User: The target is a DUF4248 domain-containing protein from Bacteroidaceae, possibly just one domain of it, and the binder is a nanobody.
Target: MKTEKEEAEEEPFVIRPYLKSELAHKYNPHLPLIYAMQKLRGWIRNNKELYDAMYSGGEGKNDHAYSSRQVRLIVKFLDEP
Starting nanobody: QVQLQESGGGLVQAGSSLRLACAATGSTISNYHMGWYRQAPGKQRGMVAIIDSDGETYYADSVKGRFTISRDNAKNTVYLQMNSLKPEDTATYYCHANDVSGGPRGGYFREYWGQGTQVTVSS

Folding the sequences together gives this model.
């Protein structure tokens, strides 16, 4: 039996680039966006290994998006949203 | 309380290899994130290599392919195998441990640093 809701209920998290606001919303969808972004940034900063690995390459701290590499690290250390 | 003691540093010629060891006492480090950092005079301390609590490894671009971090839980020790050493690798190398038992998302993390071991690579 196929329904339009079936795949939406079981949609897996996809590793791809995300805007920082987009990923923060996925981790805390019930928070105002500014607070959700602050919380995700805080989780990252509180995990030194994650933070250091995320910025050991060419990605910038002031970028508006996380690269696929950074997203993979985030879900590895912080679990999927 | 964890104490970290580095060893294996020294003066070597470019192209040589060294193996650093970081022996931990006071607690088992098998569930810790462990890492090596280095600091040259006049520079900030920078990440070299990390081995996370699951055993996955991450490297600074400048050392990829030359350095290998590993963990021996039976000896409560973390190693850094450094091959093809360059003068630019000259630094004090510090072992770092992060106790992550507080959880991944905003739990309290306790970190520990060793006293450092000097690596000097001459041309």
């Amino acid at each position: 039996m196929k329904t339009e809701k079936e795949e939406a209920e079981e949609e897996p998290f996809v590793i791809r680039p995300y805007l920082k606001s987009e990923l923060a919303h996925k981790y805390n969808p019930h928070l105002p966006l500014i607070y959700a972004m602050q919380k995700l940034r805080g989780w990252i900063r509180n995990n030194k290994e994650l933070y250091d690995a995320m910025y050991s390459g060419g990605e910038g701290k002031n970028d508006h998006a996380y690269s696929s590499r950074q997203v993979r690290l985030i879900v590895k250390f912080l679990d999927e949203p | 309380q964890v104490q970290l003691q580095e060893s294996g540093g020294g003066l070597v010629q470019a192209g040589s290899s060294l193996r650093l060891a970081c022996a931990a006492t006071g607690s088992t480090i098998s569930n810790y994130h462990m890492g090596w950092y280095r600091q040259a005079p006049g520079k900030q301390r920078g990440m070299v290599a990390i081995i996370d609590s699951d055993g996955e490894t991450y490297y600074a671009d400048s050392v990829k392919g030359r350095f290998t971090i590993s963990r021996d839980n039976a000896k409560n020790t973390v190693y850094l195998q450094m091959n093809s050493l360059k003068p630019e690798d000259t630094a004090t190398y510090y072992c770092h441990a992060n106790d992550v038992s507080g959880g991944p998302r905003g739990g309290y993390f306790r970190e520990y640093w060793g006293q450092g071991t000097q690596v000097t690579v001459s041309s």
What is the site like?

Model: It is mostly helical, with adjoining loops. Every structure and change in binding here is computed, not measured. Numbering is sequential along each chain, not by an antibody scheme. Residues are the binder's unless I call them the target's.

User: What's the binding verdict on D52L?

Model: Favorable: much stronger predicted binding. The starting design has no reliable placement, whereas Leu52 in CDR2 rests against target Phe77, plausibly supplying a hydrophobic foothold. This candidate becomes the parent, the running best.

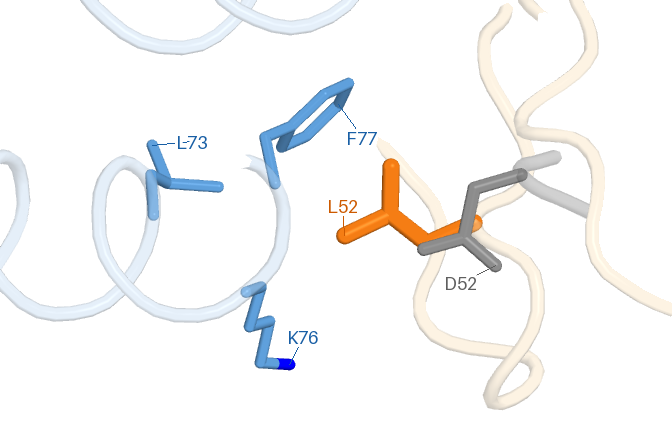
D52L beside target Leu73, Lys76 and Phe77, with the old side chain gray, the new orange and target residues blue. Here and below, any dashes link polar atoms that lie close in one sampled model; only those that persist from model to model count as bonds in the text.

User: Does L52D+P104R help, hurt or do neither?

Model: It hurts the prediction badly, leaving no dependable pose. Leu52's contact with target Phe77 goes, as does CDR3 Pro104's with target Trp43 and Leu78. Both mutations put charges at hydrophobic contacts, so either could be responsible.

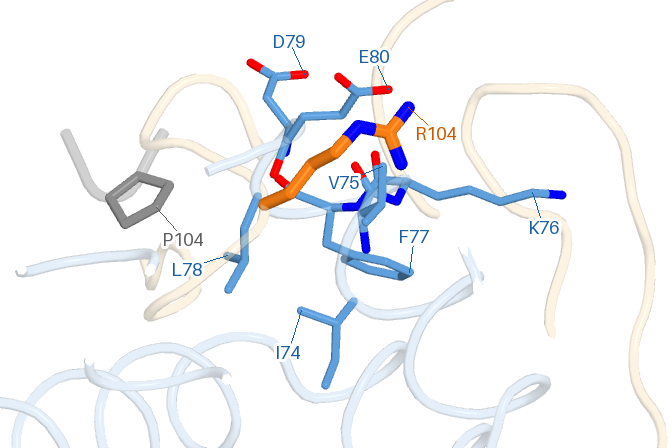
P104R overlaid on the parent's pose, near target Ile74 through Glu80.

User: How does H33W+F109L alter recognition?

Model: Predicted recognition improves greatly, making this the parent. In CDR1, His33 touches only target Phe77; the larger Trp33 also covers target Asn47, Glu49, Leu50 and Lys76. In CDR3, Leu109 keeps target Asn46 and Asn47 but trades target Trp43 for Phe77. Leu52 leaves that phenylalanine, while Arg105 gains hydrogen bonds to target Trp43 and Leu78. Broader coverage may explain the gain, though neither mutation is tested alone.

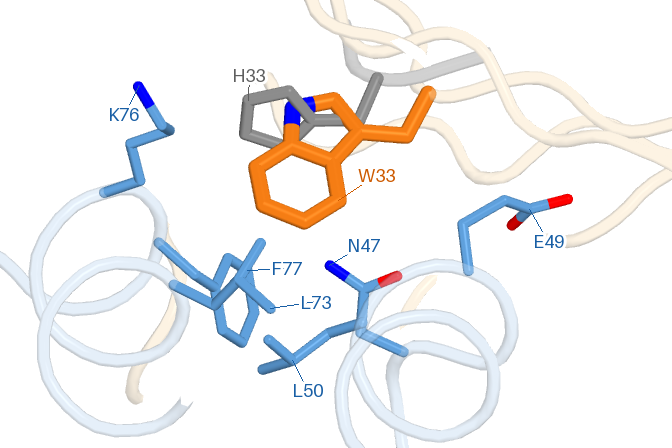
H33W among target Asn47, Glu49, Leu50, Leu73, Lys76 and Phe77.

User: Will the target be bound less tightly after Y59F?

Model: No, about equally tightly in the model. Either ring at this CDR2 position only grazes target Ser56, so the hydroxyl seems dispensable. Framework Tyr37 gains contact with target Asp52, but the parent stays.

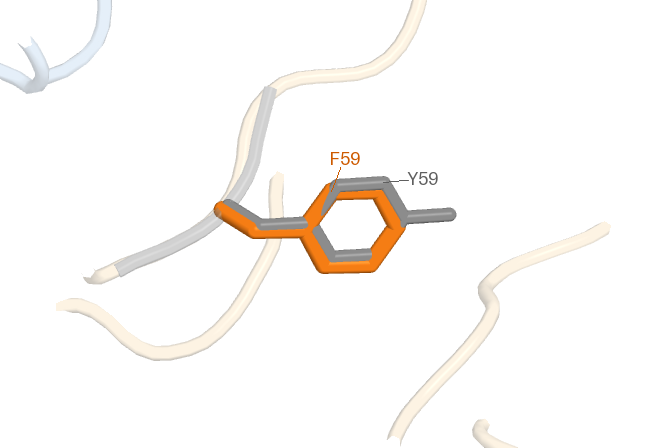
Y59F, with no target residue close enough to draw.

User: Would A97P+R105Q bind more weakly than the parent, or more strongly?

Model: Far more weakly, by prediction, with no settled pose. In CDR3, Ala97 only brushes target Glu49, but Arg105 lies against target Tyr27 and Trp43 and hydrogen-bonds to Trp43 and the target's Leu78 backbone. Glutamine may lack the reach, or proline may distort the loop's base.

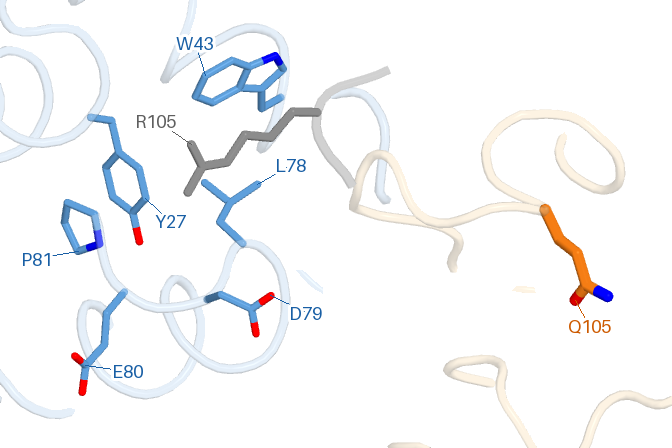
R105Q overlaid on the parent's pose, near target Tyr27, Trp43 and Leu78.

User: Does D54W hold the target as well as before?

Model: No, the modelled hold is much weaker. Asp54 in CDR2 forms a salt bridge with target Lys76, which tryptophan can only lean against. That lysine also loses Glu56's salt bridge and Trp33's contact, and Arg105's backbone bond to target Trp43 goes. Bulk apparently cannot replace charge here.

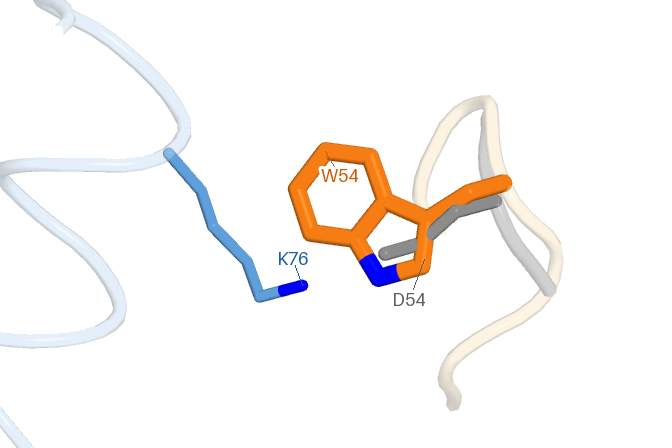
D54W beside target Lys76.

User: What's the verdict on W33T+G35H?

Model: Strongly unfavorable for predicted binding, and the placement becomes uncertain. Threonine is too small to match Trp33's coverage. Histidine may also crowd the spot where CDR1 Gly35 hydrogen-bonds through its backbone to target Glu49.

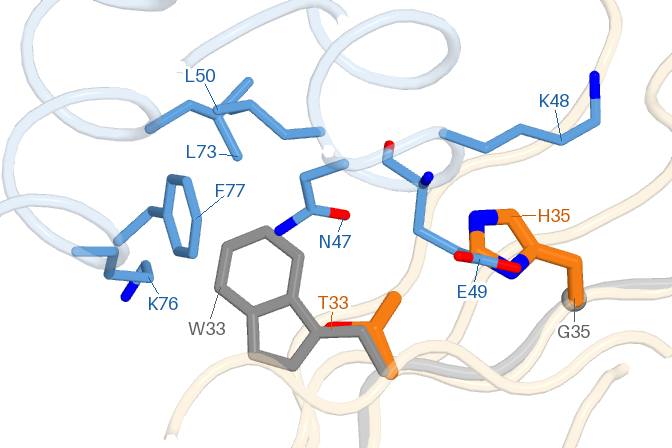
W33T+G35H overlaid on the parent's pose, near target Glu49, Leu50 and Phe77.

User: How do you rate G35S+I50V?

Model: It hurts predicted binding severely; no trustworthy pose emerges. Serine adds a side chain where Gly35 meets target Glu49, while valine shortens CDR2 Ile50, which fits against target Glu49, Asp52 and Ala53. Even small changes may upset this close fit.

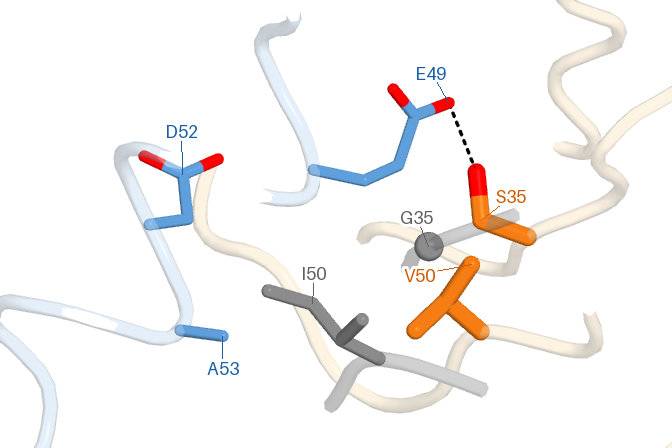
G35S+I50V beside target Glu49, Asp52 and Ala53.

User: What does D54L+G107Q do to recognition?

Model: Recognition worsens sharply in the model. Leu54 gives up the salt bridge to target Lys76 and finds no lasting contact. In CDR3, Gly107's backbone hydrogen bond to target Asn46 gives way to Gln107 skimming target Lys39, Trp43 and Asn46. Either lost polar link could matter.

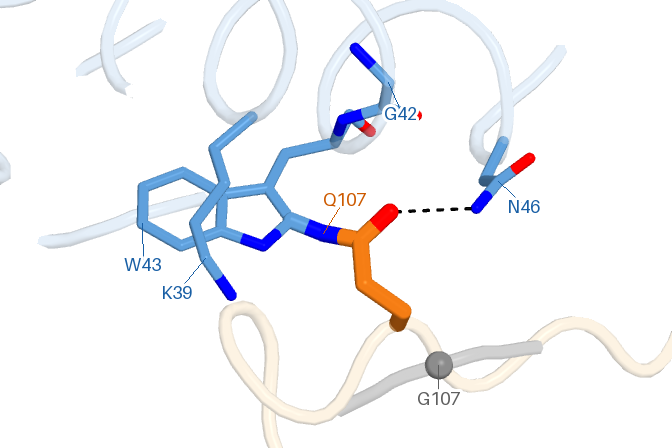
G107Q near target Lys39, Gly42, Trp43 and Asn46.

User: Is the target bound less tightly after M34Y?

Model: Yes, less tightly, by prediction. Both residues at this CDR1 position make only glancing contact with target Glu49, so the contacts don't explain the drop.

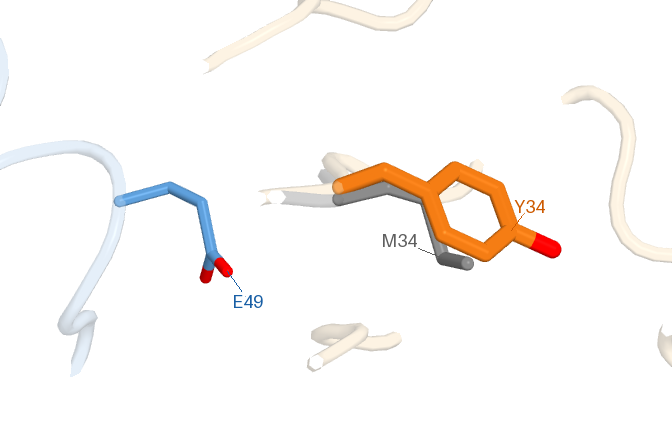
M34Y near target Glu49.

User: Is D54V+Y58Q weaker or stronger than the parent?

Model: Much weaker, most likely, as the model finds no convincing pose. Valine cannot form Asp54's salt bridge to target Lys76, and glutamine removes the CDR2 ring that covers target Ala53 and Leu73. Their shares of the loss can't be separated.

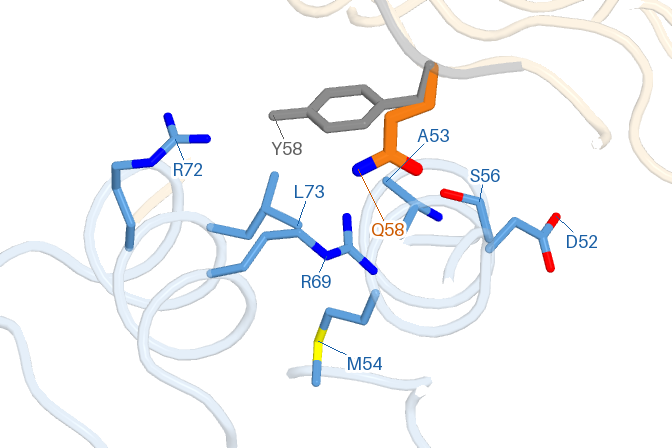
Y58Q overlaid on the parent's pose, near target Ala53, Arg69 and Leu73.

User: Does P104N+R105L hold on as well as the parent?

Model: No, it is expected to hold less well. Asn104 keeps target Leu78 but loses the proline's contact with target Phe77. Leu105 lies against target Trp43 and Leu78, without the arginine's hydrogen bonds or reach to target Tyr27. The remaining nonpolar contact seems only partial compensation.

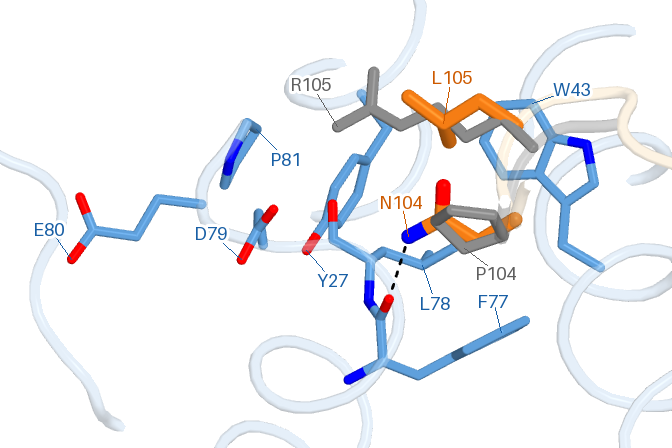
P104N+R105L near target Tyr27, Trp43, Phe77 and Leu78.

User: And the verdict on G35E+G106Y?

Model: Unfavorable: far weaker predicted binding, without a reliable pose. Glu35 would bring bulk and like charge toward target Glu49, Gly35's hydrogen-bond partner. Gly106 hardly meets target Trp43, but tyrosine could restrict CDR3's shape.

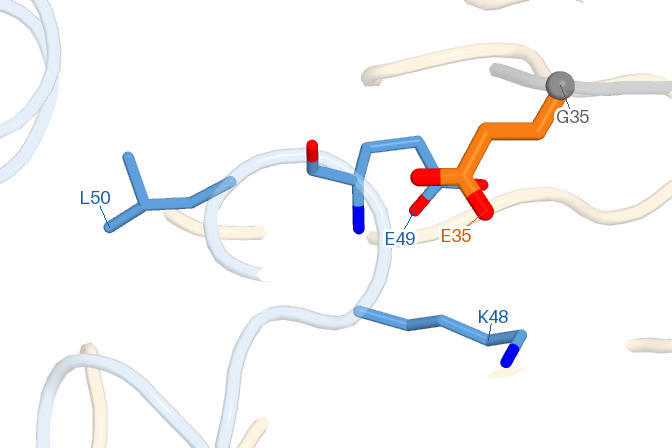
G35E overlaid on the parent's pose, near target Lys48, Glu49 and Leu50.

User: Does I50M+L109I help or hurt?

Model: It hurts heavily in the prediction, leaving the pose unresolved. Ile50 sits against target Glu49, Asp52 and Ala53, and Leu109 against target Asn46, Asn47 and Phe77. Both replacements are hydrophobic, suggesting that shape matters at one or both positions.

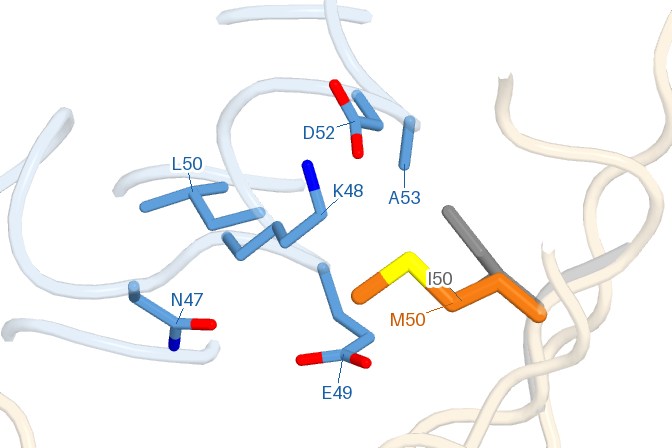
I50M overlaid on the parent's pose, near target Glu49, Asp52 and Ala53.

User: How does E56R affect recognition?

Model: Computed recognition worsens greatly, and no firm placement remains. Glu56 in CDR2 forms salt bridges with target Arg72 and Lys76, so reversing its charge probably turns attraction into repulsion.

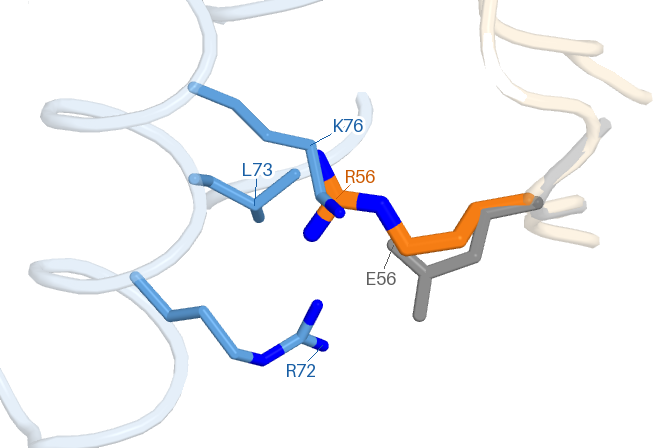
E56R overlaid on the parent's pose, near target Arg72, Leu73 and Lys76.

User: Will L52D+S53K loosen the binding?

Model: No, predicted binding tightens, and this becomes the parent. Leu52 by now rests on target Lys76; Asp52 keeps that contact and adds a salt bridge. Lys53 also lies against that lysine, where Ser53 has no steady contact. Trp33 gains target Leu73, and framework Tyr37 and Met47 gain target Asp52 and Ser56 respectively, while Val100 loses target Phe77. Aspartate may suit position 52 now that it faces a lysine, though Lys53 could share the credit.

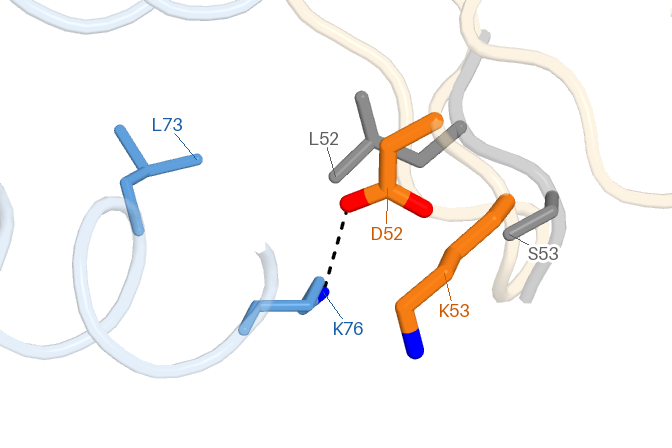
L52D+S53K beside target Leu73 and Lys76.

User: Would Y59N+E111D be weaker or stronger?

Model: Much weaker, the model suggests. Tyr59 and CDR3 Glu111 lose faint contacts with target Ser56 and Lys48 respectively, and Lys53 leaves target Lys76, while Asn98 and Val100 gain target Asn47 and Phe77. These shifts don't readily explain so large a drop.

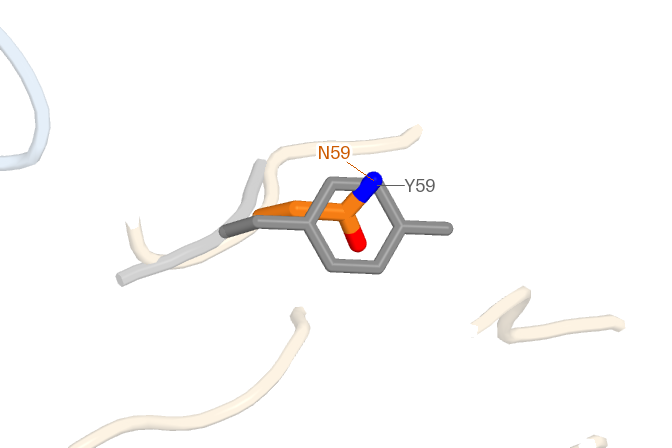
Y59N, with no target residue close enough to draw.

User: Which design is best overall, and what does this target want?

Model: The L52D+S53K candidate, which has a confidently modelled interface and far better predicted binding than the start. Its net changes are H33W+S53K+F109L.
Final nanobody: QVQLQESGGGLVQAGSSLRLACAATGSTISNYWMGWYRQAPGKQRGMVAIIDKDGETYYADSVKGRFTISRDNAKNTVYLQMNSLKPEDTATYYCHANDVSGGPRGGYLREYWGQGTQVTVSS

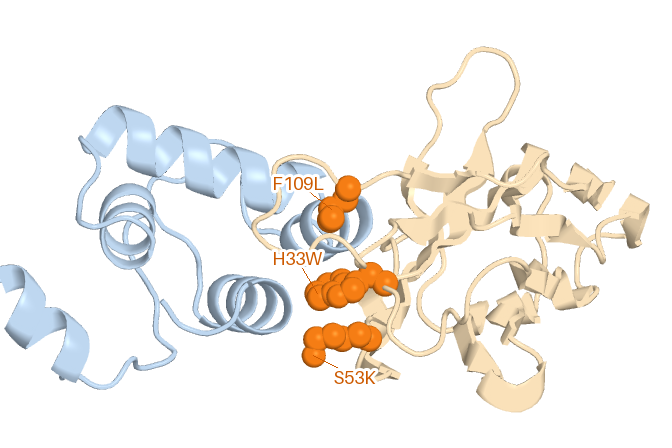
The final complex, target pale blue and binder pale orange, with side chains differing from the start as orange spheres.

The predictions favor a broad aromatic at 33, with Leu109 and Pro104 joining it around target Phe77. They favor acidic residues at 54 and 56 facing target Lys76, and in this final setting at 52 too. Arg105 supplies reach and hydrogen bonds around target Trp43 and Leu78. Gly35 and Ile50 fit closely at target Glu49, and Tyr58 covers target Ala53 and Leu73, although these positions and 105 are only changed in paired mutations.

The predictions argue against removing the charge at 54, reversing it at 56 or putting tyrosine at 34. Less certainly, they discourage any side chain at 35 and reshaping the hydrophobic residues at 50 and 109.